Client: The target is a bacterial DUF2442 domain-containing protein: MIKLLECDYKIGGVIHLTFSNGTKGEFDLNAYLKAHEGPLLEKLKDEAFADRCFIDAGALCWPHGLELSAKRLFELVHHKQAA

The starting minibinder is: NELSREEYIRRRLERIQRQIEFLESEGYKVKIITTTVPNDPAVIKAAEEAALRDAQEQAKGPVYDPDLDSDNGIAIVVYPDKNGNVTIETIIIQ

Consultant: All structures and binding effects here are computed estimates, untested by experiment.

Client: Binder Arg18 grazes target Pro63, His64 and Gly65, while binder Leu23 rests on target Pro39. Does p.Arg18Val/p.Leu23Ala improve binding?

Consultant: No, predicted binding stays about the same, so the starting design stands. Val18 meets target His64, Ala23 loses contact, and binder Asp69 gains hydrogen bonds to target Ser69. Gains and losses may cancel.

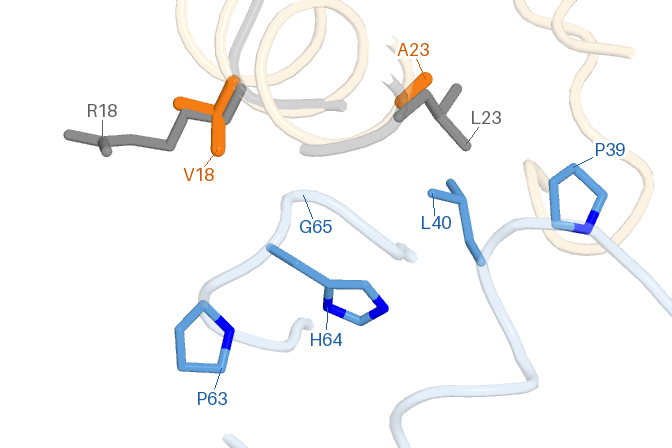
The p.Arg18Val/p.Leu23Ala sites, with old side chains gray, new ones orange and target residues, including Pro39 and His64, blue. The close-ups each come from a single predicted structure, whose polar contacts are dashed; the text counts only contacts that most of the models share.

Client: Binder Phe22 contacts target Leu40, Lys43 and His64; binder Asp71 contacts target Leu41. Does p.Phe22Gln/p.Asp71Thr leave binding unchanged?

Consultant: No, predicted binding falls sharply, and no reliable pose emerges. Losing aromatic packing could explain it, but either mutation may be responsible.

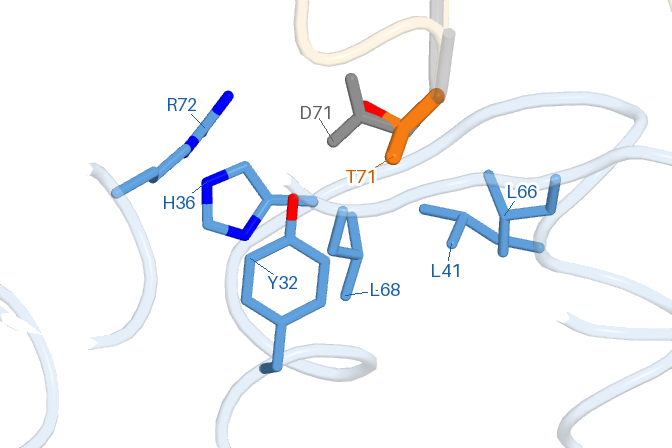
Mutation p.Asp71Thr near target Leu41 and Leu68.

Client: Binder Tyr8 brushes target Ala57. Binder Arg15 salt-bridges target Asp56 and Glu67 and touches Cys61 and Gly65. What would you expect from p.Tyr8Arg/p.Arg15Tyr?

Consultant: Expect stronger binding, probably; this becomes the running best. Arg8 has no steady partner, while Tyr15 hydrogen-bonds to target Asp56 and lies against Cys61 and Gly65. Binder Arg11 gains contacts, including a salt bridge to target Glu67. A ring with a polar tip may suit this partly charged patch, though neither mutation is isolated.

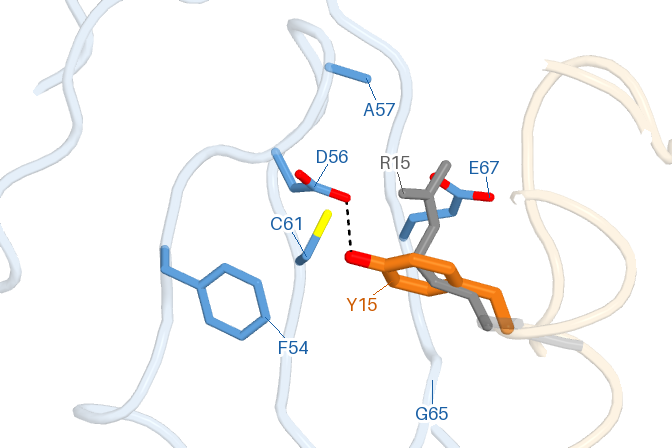
Mutation p.Arg15Tyr beside target Asp56, Cys61 and Gly65.

Client: Binder Glu2 skims target Lys3, and binder Ile76 has no lasting target contact. How would p.Glu2Val/p.Ile76Lys fare against the running best?

Consultant: Better, by prediction, so both carry forward. Neither new residue engages the target, but the pose shifts: binder Arg12 meets target Glu67, binder Tyr64 meets target Glu37 and Gly38, and binder Arg11 loses its recent gains. The benefit seems indirect.

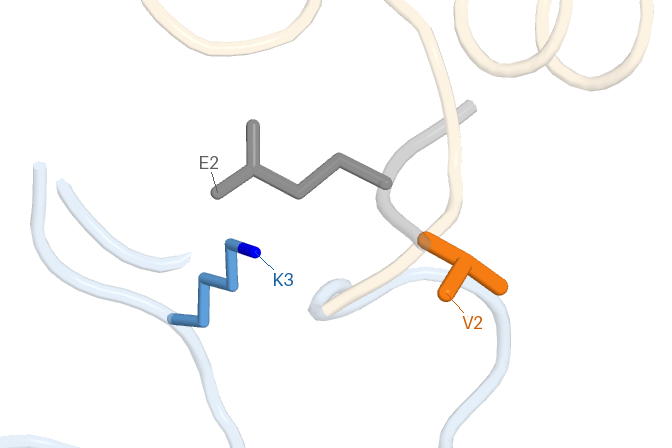
Mutation p.Glu2Val near target Lys3.

Client: Binder Pro66's backbone hydrogen-bonds to target Arg72. What happens to binding with p.Pro66Ile?

Consultant: It is predicted to rise, making this the running best. Ile66 keeps that bond, while binder Asp65 loses one to target Tyr32. These contacts don't explain the gain.

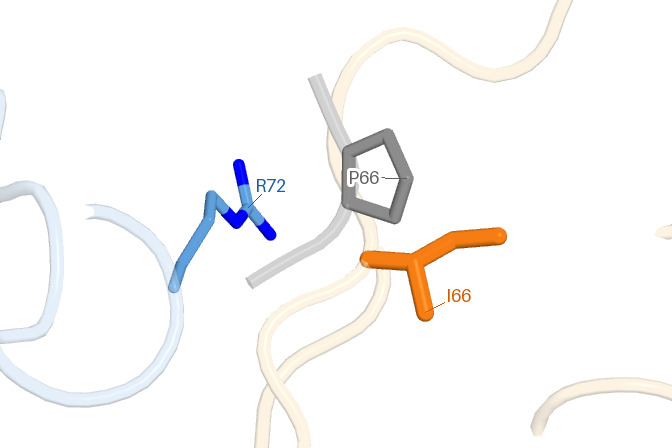
Mutation p.Pro66Ile beside target Arg72.

Client: Binder Tyr15 hydrogen-bonds to target Asp56 and covers Phe54, Cys61, Gly65 and Glu67. Binder Gln19 touches target Leu40 and hydrogen-bonds to Gly65's backbone. Would you keep p.Tyr15Arg/p.Gln19Ile or drop it?

Consultant: Drop it; modelled binding suffers. Arg15 regains its salt bridges but misses target Phe54. Ile19 keeps the packing without the hydrogen bond, a plausible cost.

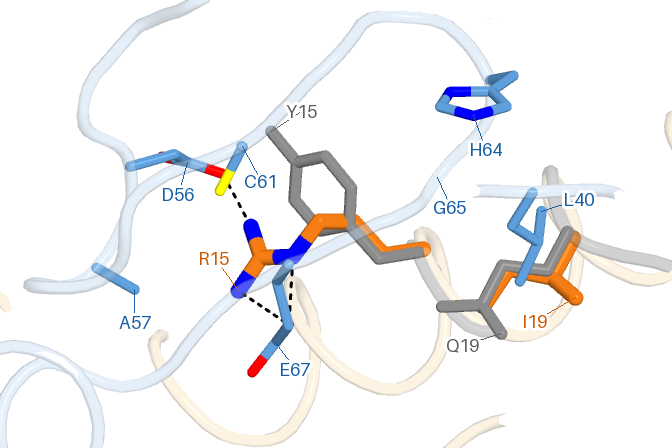
Mutations p.Tyr15Arg/p.Gln19Ile among target Leu40, Asp56 and Gly65.

Client: With binder Tyr15 on that same patch and Phe22 against target Leu40, Lys43 and His64, does p.Tyr15Arg/p.Phe22Leu help?

Consultant: No, it is predicted to bind far worse. Arg15 again forms its salt bridges, but Leu22 misses target Leu40. Leucine may be too small there, though the mutations' effects aren't separable.

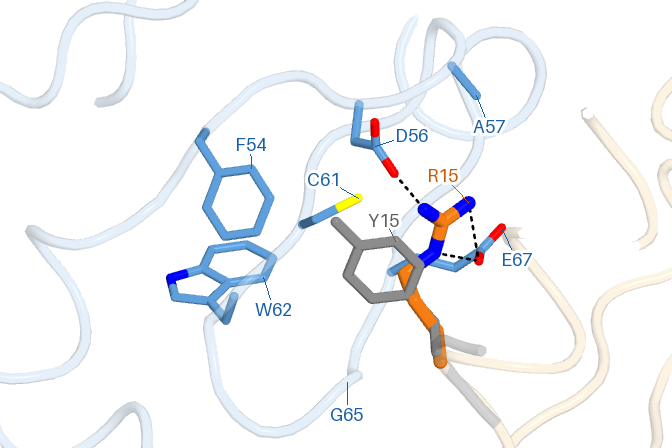
Mutation p.Tyr15Arg near target Phe54, Asp56 and Glu67.

Client: Binder loop residue Lys60 has no stable target contact. Does p.Lys60Thr leave binding unchanged?

Consultant: Yes, essentially unchanged in the prediction, and it isn't adopted. Thr60 also makes no contact, which probably explains this.

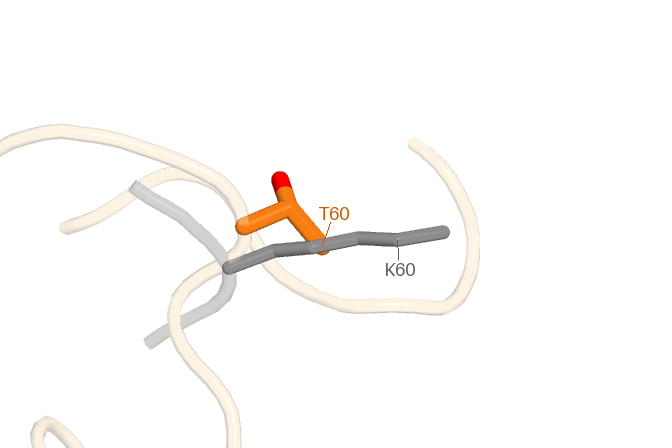
The binder's p.Lys60Thr site.

Client: Binder Arg11 salt-bridges target Asp56, and binder Gln19 holds target Leu40 and Gly65. What should I expect from p.Arg11Ile/p.Gln19Phe?

Consultant: Expect much weaker binding. Ile11 touches target Ala57, and Phe19 retains only target Leu40. Hydrophobic packing apparently cannot replace the salt bridge and hydrogen bond together.

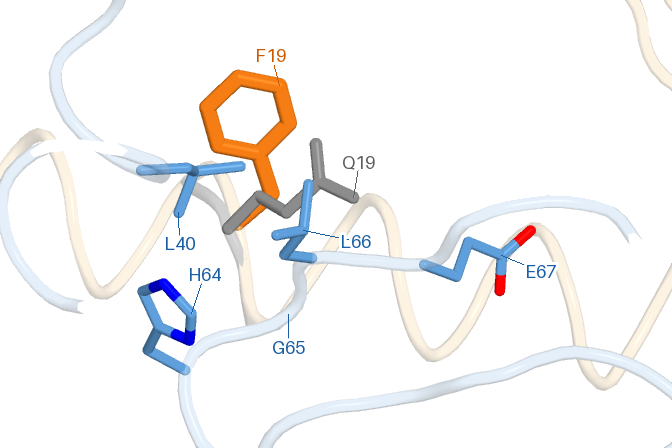
Mutation p.Gln19Phe beside target Leu40 and Gly65.

Client: Binder Thr87, on the fourth strand, doesn't engage the target. Were the binder to carry p.Thr87Ile, how would it fare?

Consultant: Its predicted binding is on par with the running best, which stays. Ile87 likewise appears uninvolved.

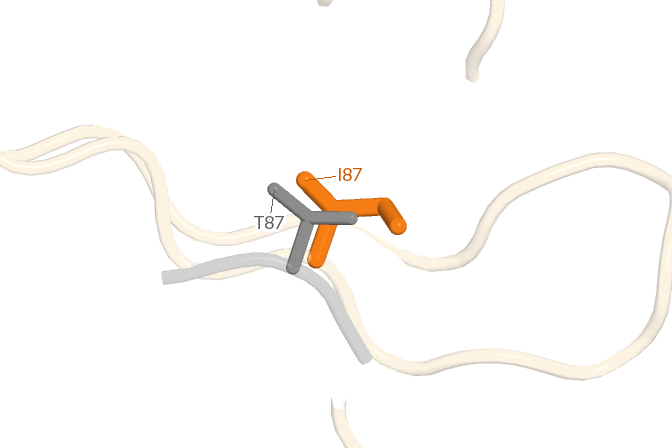
The binder's p.Thr87Ile site.

Client: Binder Arg8 sits near the target's similarly charged Lys3; binder Tyr64 spans target Glu37, Gly38 and Pro39. What happens with p.Arg8Leu/p.Tyr64Leu?

Consultant: Computed binding drops steeply. Leu8 grazes target Ala57, and Leu64 reaches only target Gly38. Losing the broad ring may outweigh any relief from repulsion.

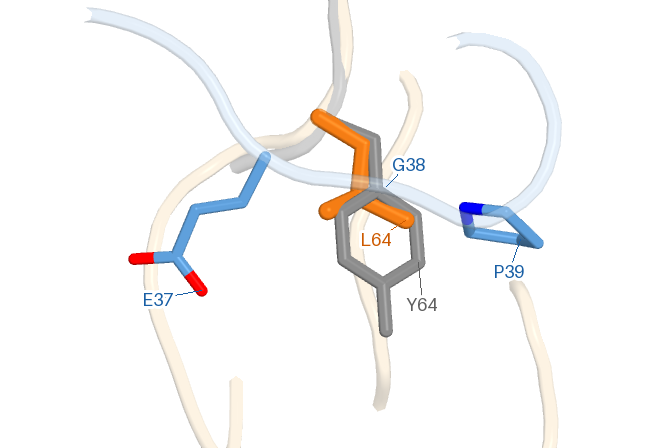
Mutation p.Tyr64Leu beside target Glu37, Gly38 and Pro39.

Client: Binder Gln19 bonds to target Gly65's backbone, and binder Tyr64 covers target Glu37 through Pro39. Keep or drop p.Gln19Glu/p.Tyr64Gln?

Consultant: Drop it; predicted binding suffers badly. Glu19 still packs but loses the bond, presumably because it lacks glutamine's amide donor. Gln64 hydrogen-bonds to target Leu40's backbone but gives up Glu37. Both mutations may contribute.

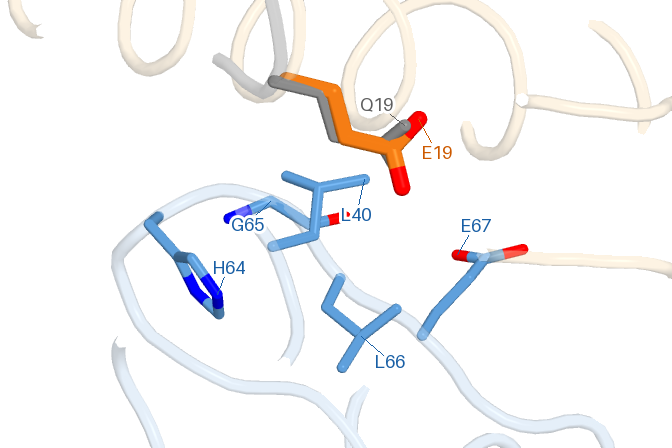
Mutation p.Gln19Glu near target Leu40 and Gly65.

Client: Given binder Gln19's hold on target Leu40 and Gly65, does p.Gln19Ile alone improve binding?

Consultant: No, modelled binding is far worse. Ile19 touches both without the hydrogen bond, suggesting that bond matters; binder Asp67 also approaches the target's negative Glu67. The earlier pairing with p.Tyr15Arg does less harm, so that loss can't be pinned on arginine.

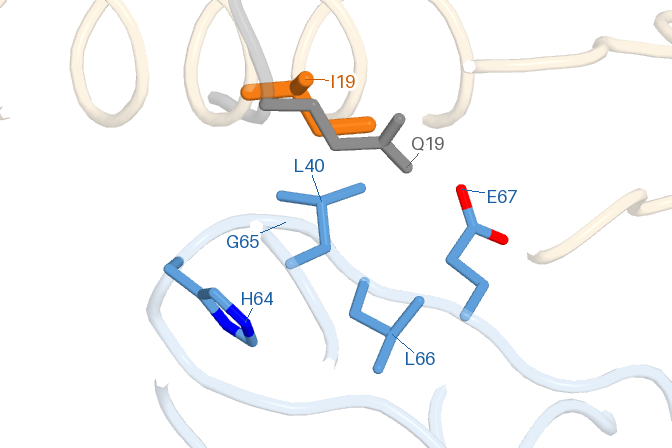
Mutation p.Gln19Ile beside target Leu40 and Gly65.

Client: Binder Arg11 pairs with target Asp56, and binder loop residue Asp69 rests against target Ser69 and Lys71. Does p.Arg11Lys/p.Asp69Lys leave binding unchanged?

Consultant: No, predicted binding falls a long way. The pose shifts, Lys11 disengages, and Lys69 salt-bridges target Glu67. Binder Arg12 picks up target Asp56, but binder Tyr15 loses its hydrogen bond there. The new charge pairs apparently don't compensate.

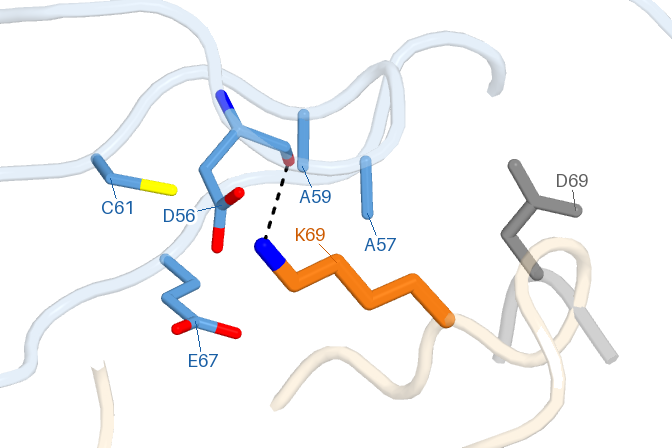
Mutation p.Asp69Lys near target Ala57, Ala59 and Glu67, with the old binder overlaid on the new pose.

Client: Binder Gln56, in the second helix, has no steady target partner. What would you expect from p.Gln56Lys?

Consultant: Expect roughly unchanged binding; the running best stays. Lys56 finds no partner either. Binder Tyr15 loses target Phe54 and binder Asp71 loses target Met1, suggesting those contacts are dispensable.

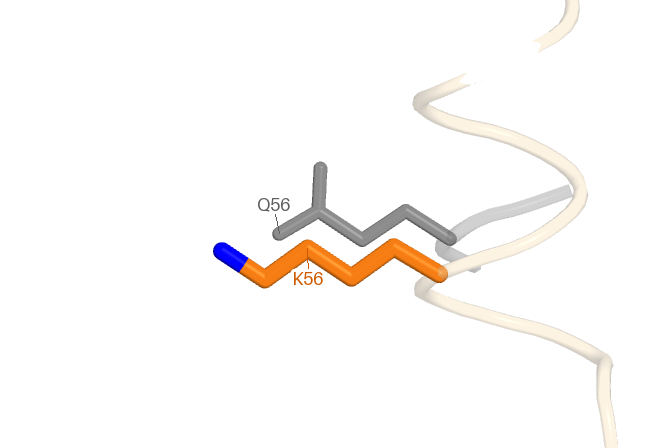
The binder's p.Gln56Lys site.

Client: Binder Arg8 lies near target Lys3. How would p.Arg8Gln fare?

Consultant: On par, by prediction, so Arg8 remains. Gln8 only brushes that lysine, suggesting the repulsion costs little.

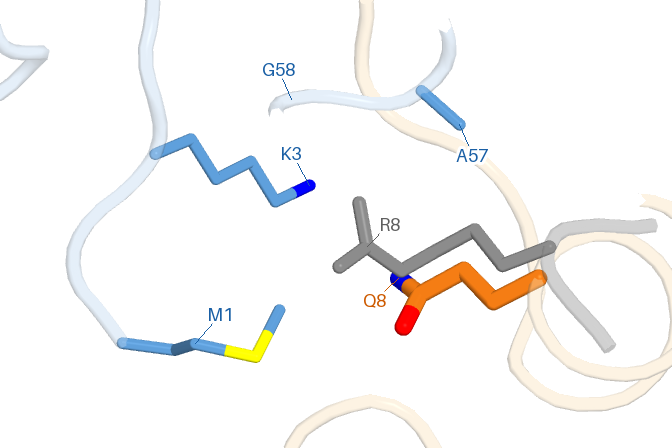
Mutation p.Arg8Gln near target Lys3 and Ala57.

Client: Binder Asp69 contacts target Ser69 and Lys71. What happens with p.Asp69Thr?

Consultant: Predicted binding goes far down. Thr69 keeps only target Lys71, binder Ile66 loses its bond to target Arg72, and binder Arg18 leaves target Gly65. Aspartate's negative charge may steady this loop beside the positive target residues.

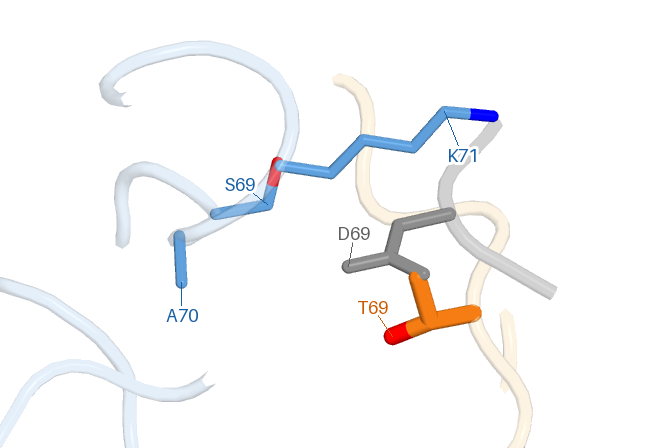
Mutation p.Asp69Thr beside target Ser69 and Lys71.

Client: Which design is best overall?

Consultant: The one carrying p.Glu2Val/p.Tyr8Arg/p.Arg15Tyr/p.Pro66Ile/p.Ile76Lys, which has a confidently modelled interface and far better predicted binding than the start: NVLSREERIRRRLEYIQRQIEFLESEGYKVKIITTTVPNDPAVIKAAEEAALRDAQEQAKGPVYDIDLDSDNGIAKVVYPDKNGNVTIETIIIQ

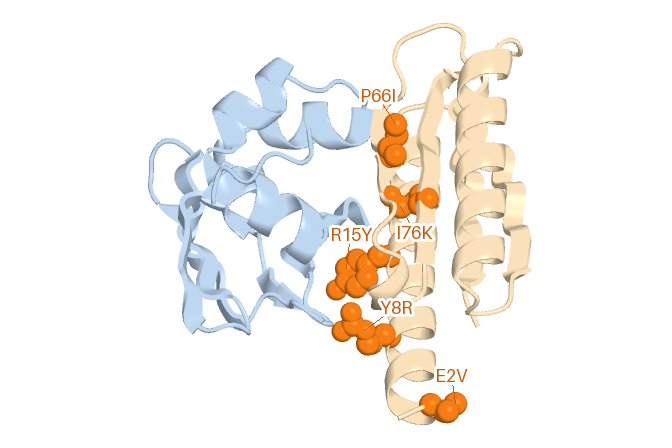
The final complex, with the target pale blue, the binder pale orange and mutated side chains as orange spheres.

Client: What does this target want from a binder?

Consultant: On the binder's first helix, the predictions favor Gln19, whose amide can donate a hydrogen bond to target Gly65's backbone. They also appear to favor Arg11 against target Asp56, Tyr15 over target Cys61 and Gly65, and aromatic Phe22 against target Leu40, though that evidence comes from paired mutations. Binder Arg12 adds a salt bridge to target Glu67.

Further along the binder, they favor acidic Asp69 beside target Ser69 and Lys71, isoleucine over proline at 66 and, more tentatively, Tyr64's ring across target Glu37 through Pro39. Binder positions 8, 56, 60 and 87 tolerate the single mutations tried. Avoid isoleucine at 19 and threonine at 69, and be wary of other side chains lacking a donor at 19, replacing Arg11, or removing the rings at 22 and 64.